# Editing an antibody Fv against a Marinicella MarR regulator

The target was a MarR family winged helix-turn-helix transcriptional regulator from Marinicella.

Target sequence: MNQPNANTQTLIQLWTQTNALVRQLDAHLGAVHGLGFAEYMALHHLNAAPQLMLRRIDLARVLCRSASGVTKMLNPMEKVGLVSKQVNPRDARVSLVKLTAAGLRSYQQANNSLNQLSAGVFQHLDTADAEQLHGLLSGLST

Starting Fv, numbered sequentially along each chain: VH: QVQLLESGAVLARPGTSVKISCKASGFFIDNYTMHWVKQRPGQGLEWIGGNDNVFGTTMYDPKFQGRVTITADTSTSTVFMELSSLRSEDTAVYYCARGEYGAFDYWGQGTLVTVSS VL: DIQMTQSPSSLSASVGDRVTITCKASQDIDKFLSWYQQKPEKAPKSLIYYTDFLADGVPSRFSGSGSGTDYTLTISSLQPEDFATYYCLQSYSNLYTFGGGTKVEIK

This is the structural model for those sequences.
């Protein structure tokens, strides 16, 4: 009978831990900041983008979501003022998403909470182990 | 603690190349843009270019296009700038900086490059 | 290419004075303007980003304002440690541009 080999067992563990952490982060962000983790990740990527702005298609790519899935997420975010839709002035067919000043503040406040939560997540790993883990994850082929 | 530590001062001859390193600690460069800024003695700040590790893109000021190469090694958390065909006007301090919020929130200590005949 | 005109190029002021430094962009930069302080022989230090967000650890006497093409850094009560050169930076385009700098000297 075929069983998961060591690499497959590691992928299963990674999936399990990631989903558990995302659920924990999502619950905390929702309770304290009114944000889901997917919305936080959208703010994160917009914050890192030049001009605090991305094409909707590029945002969908980095979030690993469909274009329609990103639109469903962005509509309520825009309604509460965290992001704004814009049209490229040189090409009206290009849909852009920009981080607002309110969105930037909400992202920064969320980071304060997540930094505290992540300290607990990593409490059994020292700094060297955490840095090694980061490097090993970066080495995976995706 | 976020820190950017640049490599030591360089004395170079005209026509040669120099490669400067910038080692990051306290954060992972793969989630940030990293930039290089030039300052000639007694002069202002001049942006050279930047590398976006999230999207894998690099931008250069046209003044430096073709002579500068910015690269990153995420496994060592290090950014590099290589400047070729050195001239006397390349004598300057070169800063690396981390991009955040459309601005440079942390800076290296600067690397003096002196080009002399 | 977006040009940044920073003024004045230098100024002298007394401790306690209100100091105002301006940057004018050649086109609308949609508040993508940051301010840096540089002391002699030192790397620049972030003061303000996105027009009016104060960087961490920066005293509240520093503030920024502006929109469109016109942006201002204000020091409400100049202190001896504020002797430095100040630069603005636009990051609206993918080709970033610094202002020419303003040297602030304490009388």
């Amino acid at each position: 009978m075929n069983q998961p080999n060591a690499n497959t067992q590691t992928l299963i563990q990674l999936w399990t831990q990631t989903n558990a952490l995302v659920r924990q982060l999502d619950a905390h962000l929702g309770a304290v900041h009114g944000l889901g983790f997917a919305e936080y990740m959208a703010l994160h990527h917009l914050n890192a983008a030049p001009q605090l702005m991305l094409r909707r298609i590029d945002l969908a790519r980095v979030l690993c979501r469909s274009a329609s899935g990103v639109t469903k997420m962005l509509n309520p975010m825009e309604k509460v003022g965290l992001v704004s839709k814009q049209v490229n002035p040189r090409d009206a067919r290009v849909s852009l998403v920009k981080l607002t000043a309110a969105g930037l503040r909400s992202y920064q406040q969320a980071n304060n909470s997540l930094n505290q939560l992540s300290a607990g997540v990593f409490q059994h790993l020292d700094t060297a182990d955490a840095e090694q883990l980061h490097g090993l994850l970066s080495g995976l082929s995706t | 603690q976020v820190q950017l530590l640049e490599s030591g001062a360089v004395l170079a001859r005209p026509g040669t190349s120099v490669k400067i390193s910038c080692k990051a600690s306290g954060f992972f460069i793969d989630n940030y843009t990293m930039h290089w800024v030039k300052q000639r003695p007694g002069q202002g700040l001049e942006w050279i270019g930047g590398n976006d590790n999230v999207f894998g893109t690099t931008m250069y000021d046209p003044k430096f296009q073709g002579r500068v190469t910015i690269t990153a090694d995420t496994s060592t958390s290090t950014v590099f700038m290589e400047l070729s065909s050195l001239r006397s006007e390349d004598t300057a301090v070169y800063y690396c900086a981390r991009g955040e919020y459309g601005a440079f929130d942390y800076w290296g200590q600067g690397t003096l490059v002196t080009v002399s005949s | 290419d977006i040009q940044m005109t920073q003024s004045p190029s230098s100024l002298s002021a007394s401790v306690g004075d209100r100091v105002t430094i301006t940057c004018k962009a050649s086109q609308d930069i949609d508040k993508f303007l940051s301010w840096y302080q540089q002391k002699p022989e030192k790397a620049p230090k972030s003061l303000i980003y996105y027009t009016d967000f104060l960087a961490d650890g920066v005293p509240s006497r520093f503030s920024g304002s502006g929109s469109g093409t016109d942006y201002t850094l204000t020091i409400s009560s100049l202190q001896p440690e504020d002797f430095a050169t100040y630069y603005c930076l636009q990051s609206y385009s993918n080709l970033y541009t610094f202002g020419g700098g303003t040297k602030v000297e304490i009388k």

Every structure here was predicted, and every statement about binding was inferred from those predictions, with nothing measured.

## CDR-L3, CDR-H1 and CDR-H2

Honestly, the light Y96L variant looked like a wash in the prediction. Neither Tyr96 nor its leucine replacement, in CDR-L3, kept up any contact with the target, which probably explained why the aromatic ring was not missed. The starting design remained the current lead.

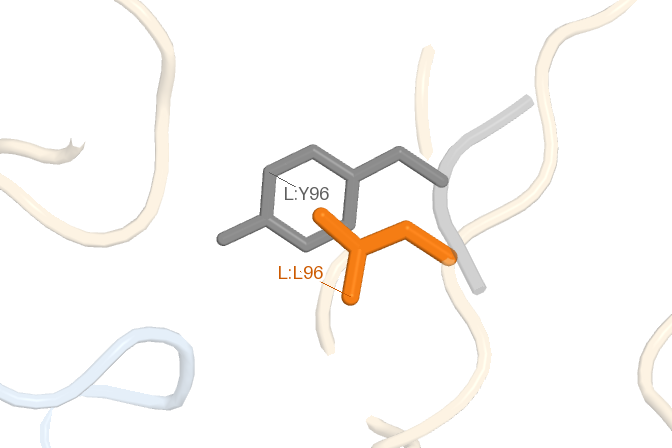
Light Y96L, with the old side chain in gray and the new one in orange; target residues are blue in these close-ups, though none lay near enough to be drawn here. Throughout, dashed lines are the polar contacts of just the one model drawn; the text follows the consensus of the predictions, so the two can differ.

Heavy F28S left the Fv a weaker predicted binder. Phe28, in CDR-H1, had rested against target Glu131 and His134, neighbors on one face of a helix. With serine there, the Fv could not be placed reliably on the target. A side chain that short probably could not cover the surface the ring had covered, and the edit was dropped.

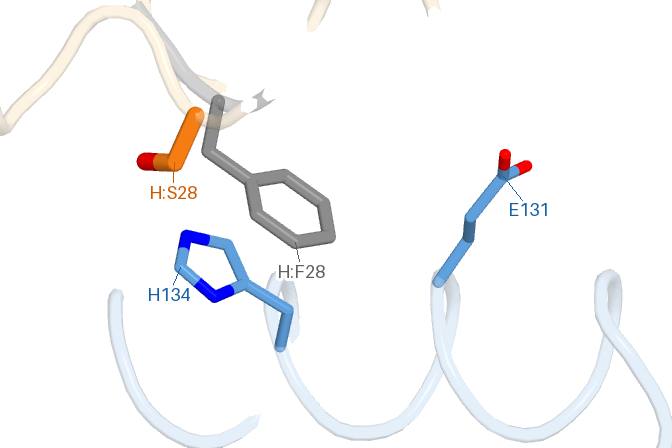
Heavy F28S, overlaid on the earlier design's pose, with target Glu131 and His134.

Relative to the current lead, heavy V54D made the modelled interaction weaker. Val54, in CDR-H2, had no lasting target contact, yet the aspartate variant had no dependable binding pose, so lost contacts did not explain the result. A new charge beside heavy Phe55, which lay against the target, may have been costly to shield from water. Valine stayed.

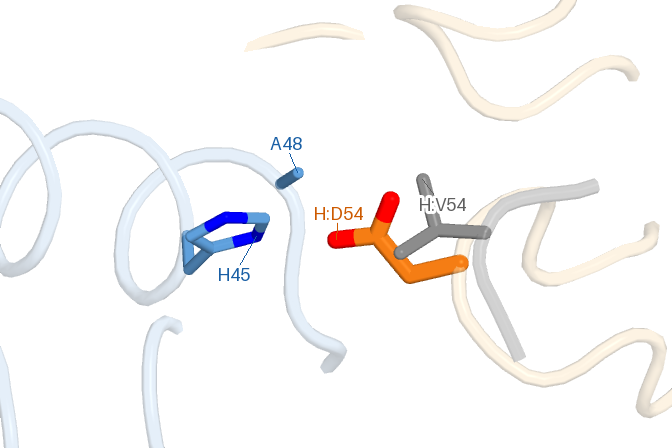
Heavy V54D, with target His45 and Ala48.

The light S91G variant was predicted to bind worse. Ser91, in CDR-L3, had only grazed target Gln51, and the glycine variant's placement was uncertain. So faint a contact explained little. Glycine may instead have loosened the loop carrying light Tyr92, which had a backbone hydrogen bond with Gln51. Serine was retained.

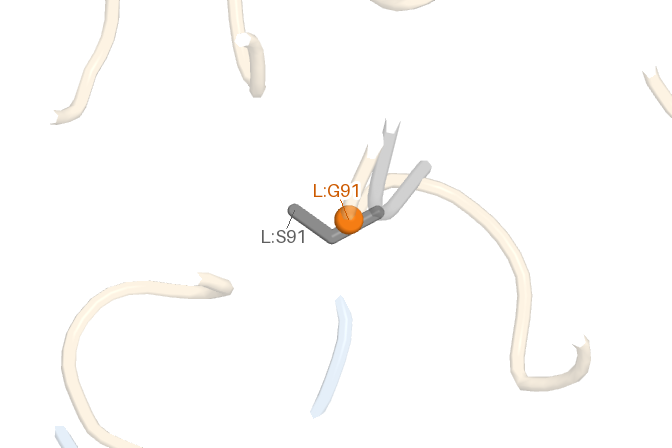
Light S91G, with no target residue close enough to draw.

## CDR-H1, CDR-L1 and CDR-H2

Heavy F28R + light F32V looked like a step backward in the modelling. Heavy Phe28 had covered target Glu131 and His134, while light Phe32, in CDR-L1, had nestled against target Gln51, Leu52 and Lys98. Without these rings, no trustworthy pose emerged. Arginine could in principle have paired with Glu131, but it lacked a ring's broad face, and valine had less reach than phenylalanine. Neither edit could be blamed individually, and neither was kept.

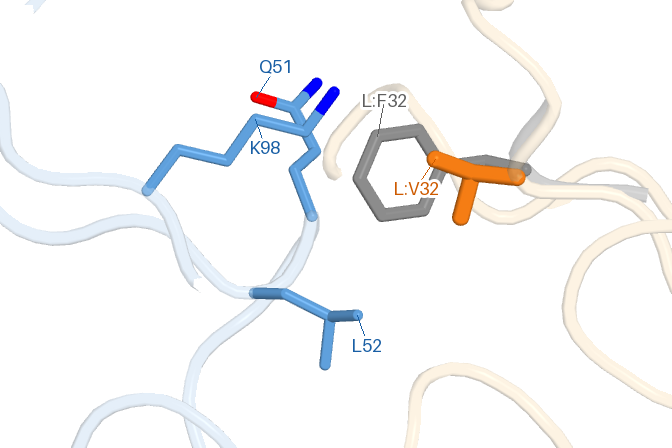
The light F32V edit of this pair, overlaid on the earlier design's pose, with target Gln51, Leu52 and Lys98.

Heavy T33I left the Fv a stronger binder, as computed. Thr33, in CDR-H1, had just brushed target Ala48, whereas isoleucine settled against Pro50 in the loop following that helix. Isoleucine kept threonine's branched shape but was longer and had no hydroxyl, which likely suited proline's nonpolar ring. This variant became the current lead.

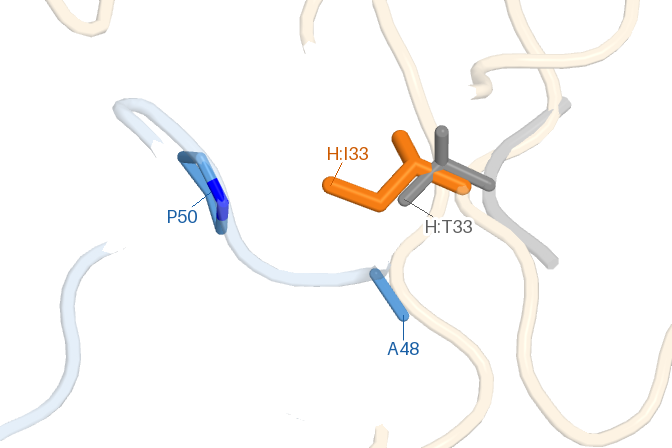
Heavy T33I, with target Ala48 and Pro50.

Relative to that lead, heavy F55D + light D30E made the predicted interaction far weaker. Heavy Phe55 had lain across target Leu54, Asp58, Arg61 and Val62, and light Asp30 had formed a salt bridge with target Lys98. The variant yielded no convincing pose. Aspartate at heavy 55 would have removed hydrophobic cover and brought a like charge toward Asp58, while glutamate at light 30 preserved the charge but lengthened the side chain. Chemistry made the heavy edit the likelier cause, but the two were not tested apart. Both were discarded.

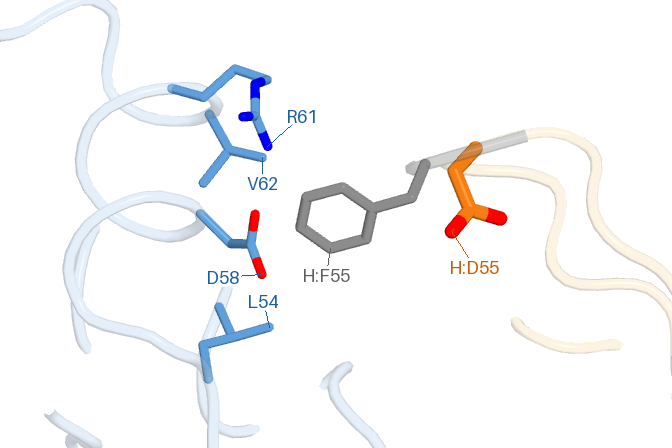
The heavy F55D edit of this pair, with target Leu54, Asp58, Arg61 and Val62.

The heavy N31Q variant was expected to bind about as well as the current lead. Asn31, in CDR-H1, had skimmed target His44, His45 and Ala48, and the longer glutamine skimmed Ala48 and His134. One set of glancing contacts had replaced another, apparently to no effect, and the lead was unchanged.

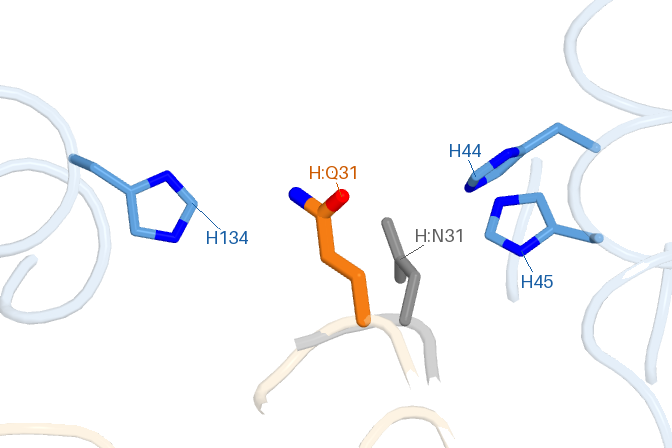
Heavy N31Q, with target His44, His45 and His134.

## CDR-H3, CDR-H1 and CDR-L2

Honestly, the heavy Y101S variant looked like an improvement in the prediction. Tyr101, in CDR-H3, had leaned on target Asn47, Leu104, Tyr107 and Gln108. Serine gave up that broad contact but hydrogen-bonded to Asn47, and the two residues also bonded backbone to backbone. The smaller side chain probably let the loop approach closely enough for this pairing. The variant, still carrying heavy T33I, became the current lead.

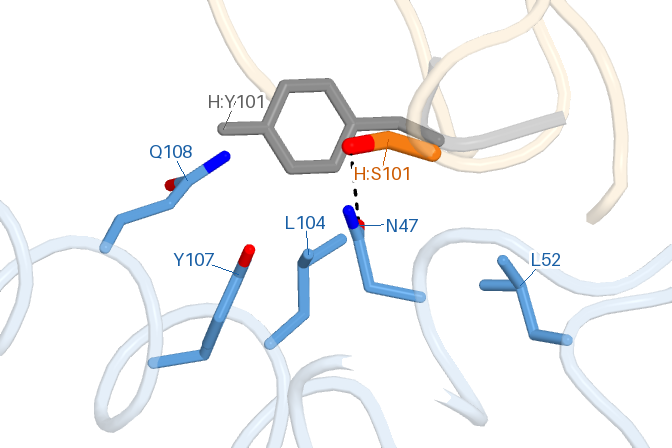
Heavy Y101S, with target Asn47, Leu52, Leu104, Tyr107 and Gln108.

Heavy F28Y + heavy N31Q left the Fv a stronger predicted binder. Tyr28 preserved the ring contact with target Glu131 and His134 and added a hydroxyl that plausibly suited this polar surface. Gln31 hydrogen-bonded to target His44, where Asn31 had only been in light contact with Ala48. N31Q alone had been neutral, but that was before heavy Y101S, and F28Y was never tried alone, so the gain could not be assigned to either. Both edits were carried into the new lead.

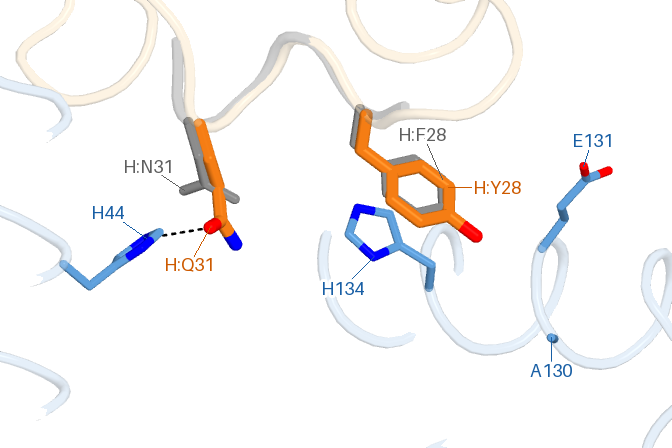
Heavy F28Y + heavy N31Q, with target His44, Ala130, Glu131 and His134.

Relative to the current lead, light Y50N weakened the computed interaction. Tyr50, in CDR-L2, had sat against target Ala101 and Leu104, a nonpolar stretch of helix. Asparagine retained only a marginal contact with Leu104 and was probably too short and polar to cover the patch. Tyrosine stayed.

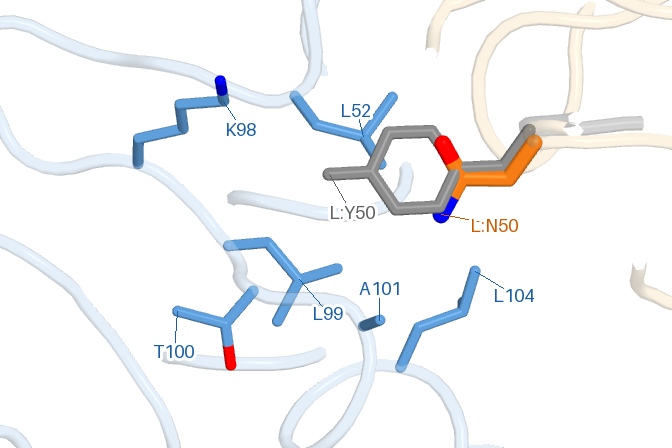
Light Y50N, with target Leu52, Lys98, Leu99, Thr100, Ala101 and Leu104.

The heavy S101N variant probably bound worse, going by the prediction. In the current lead, Ser101 rested against target Leu104 as well as bonding to Asn47. Asparagine still hydrogen-bonded to Asn47, but the backbone pairing and the Leu104 contact were gone, and light Tyr49 lost its own contact with Leu104. Like tyrosine before it, asparagine may have been too bulky for a close approach. Serine was kept.

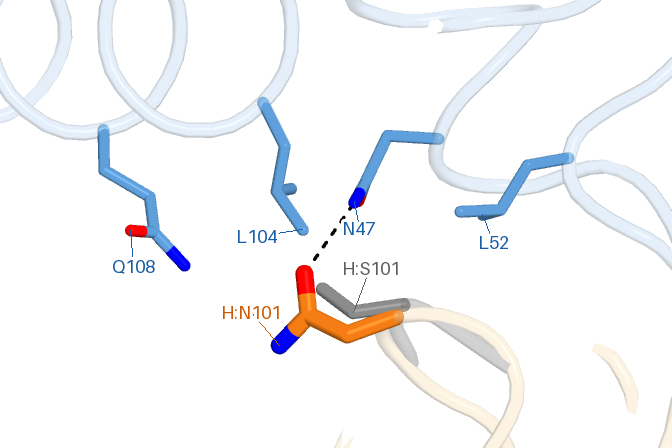
Heavy S101N, with target Asn47, Leu52, Leu104 and Gln108.

## The target's His134 helix and CDR-L3

Heavy Y28H + heavy D30V looked like a large step backward in the modelling. His28 lay against target His134 and hydrogen-bonded to it, but lacked tyrosine's contact with Glu131. Val30 could not reproduce Asp30's hydrogen bond to His134 and scarcely reached that residue. The new bond apparently did not make up for these losses, though each edit's share was unknown. The pair was dropped.

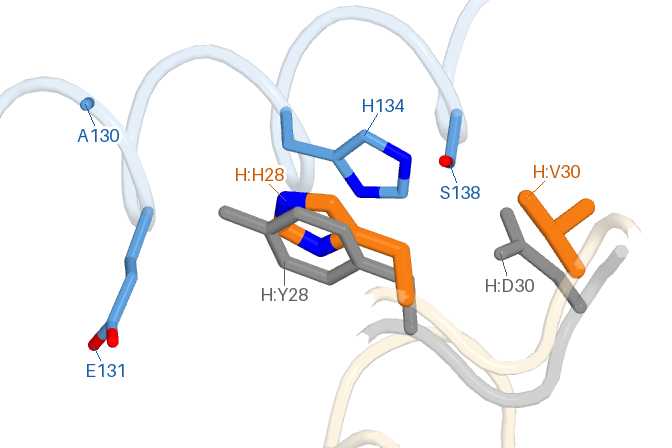
Heavy Y28H + heavy D30V, with target Ala130, Glu131, His134 and Ser138.

Light S91Y left the Fv a much weaker predicted binder. Ser91 had made only fleeting contact with target Gln51, but the tyrosine variant could not be positioned with confidence. The contacts again explained little. Since glycine had also fared worse, serine may have supported the shape of CDR-L3, with glycine too flexible and tyrosine too large. The lead was unchanged.

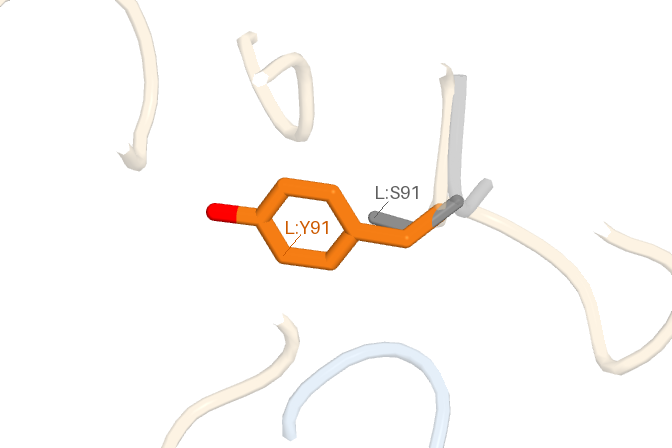
Light S91Y, overlaid on the earlier design's pose, with no target residue near enough to draw.

## What the target wants from a binder

The best design overall carried heavy F28Y + N31Q + T33I + Y101S and the original light chain. It was predicted to bind far better than the starting Fv, with moderate confidence in the modelled interface.

Final sequence: VH: QVQLLESGAVLARPGTSVKISCKASGFYIDQYIMHWVKQRPGQGLEWIGGNDNVFGTTMYDPKFQGRVTITADTSTSTVFMELSSLRSEDTAVYYCARGESGAFDYWGQGTLVTVSS VL: DIQMTQSPSSLSASVGDRVTITCKASQDIDKFLSWYQQKPEKAPKSLIYYTDFLADGVPSRFSGSGSGTDYTLTISSLQPEDFATYYCLQSYSNLYTFGGGTKVEIK

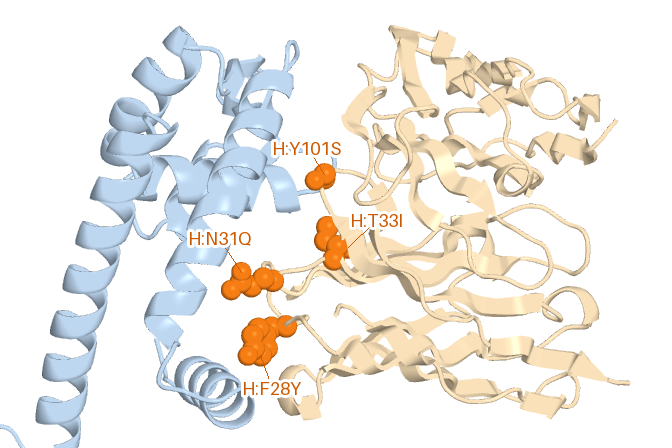
The final complex, with the target in pale blue, the binder in pale orange and the side chains that differ from the start as orange spheres.

On the heavy chain, the predictions favored nonpolar isoleucine at 33 against target Pro50 and a small serine at 101 bonding closely to Asn47. They also favored phenylalanine or tyrosine at 28 over target Glu131 and His134. Heavy Asp30 bonding to His134, Gln31 bonding to His44 and Phe55 covering the patch around Leu54 and Val62 belonged to the preferred design, although their individual value was not established.

On the light chain, the predictions favored an aromatic Tyr50 over target Ala101 and Leu104. Light Phe32 against the Gln51 loop and light Asp30 paired with Lys98 were changed only alongside other edits. Heavy Glu100 and light Tyr49, Phe53 and Tyr92 also carried contacts but were never varied.

The predictions argued against shrinking the rings at heavy 28 and light 50, putting aspartate at heavy 54, enlarging heavy Ser101, or replacing light Ser91 with glycine or tyrosine. Little direct contact did not guarantee that a position was free to change: light 96 tolerated its edit, but heavy 54 and light 91 did not.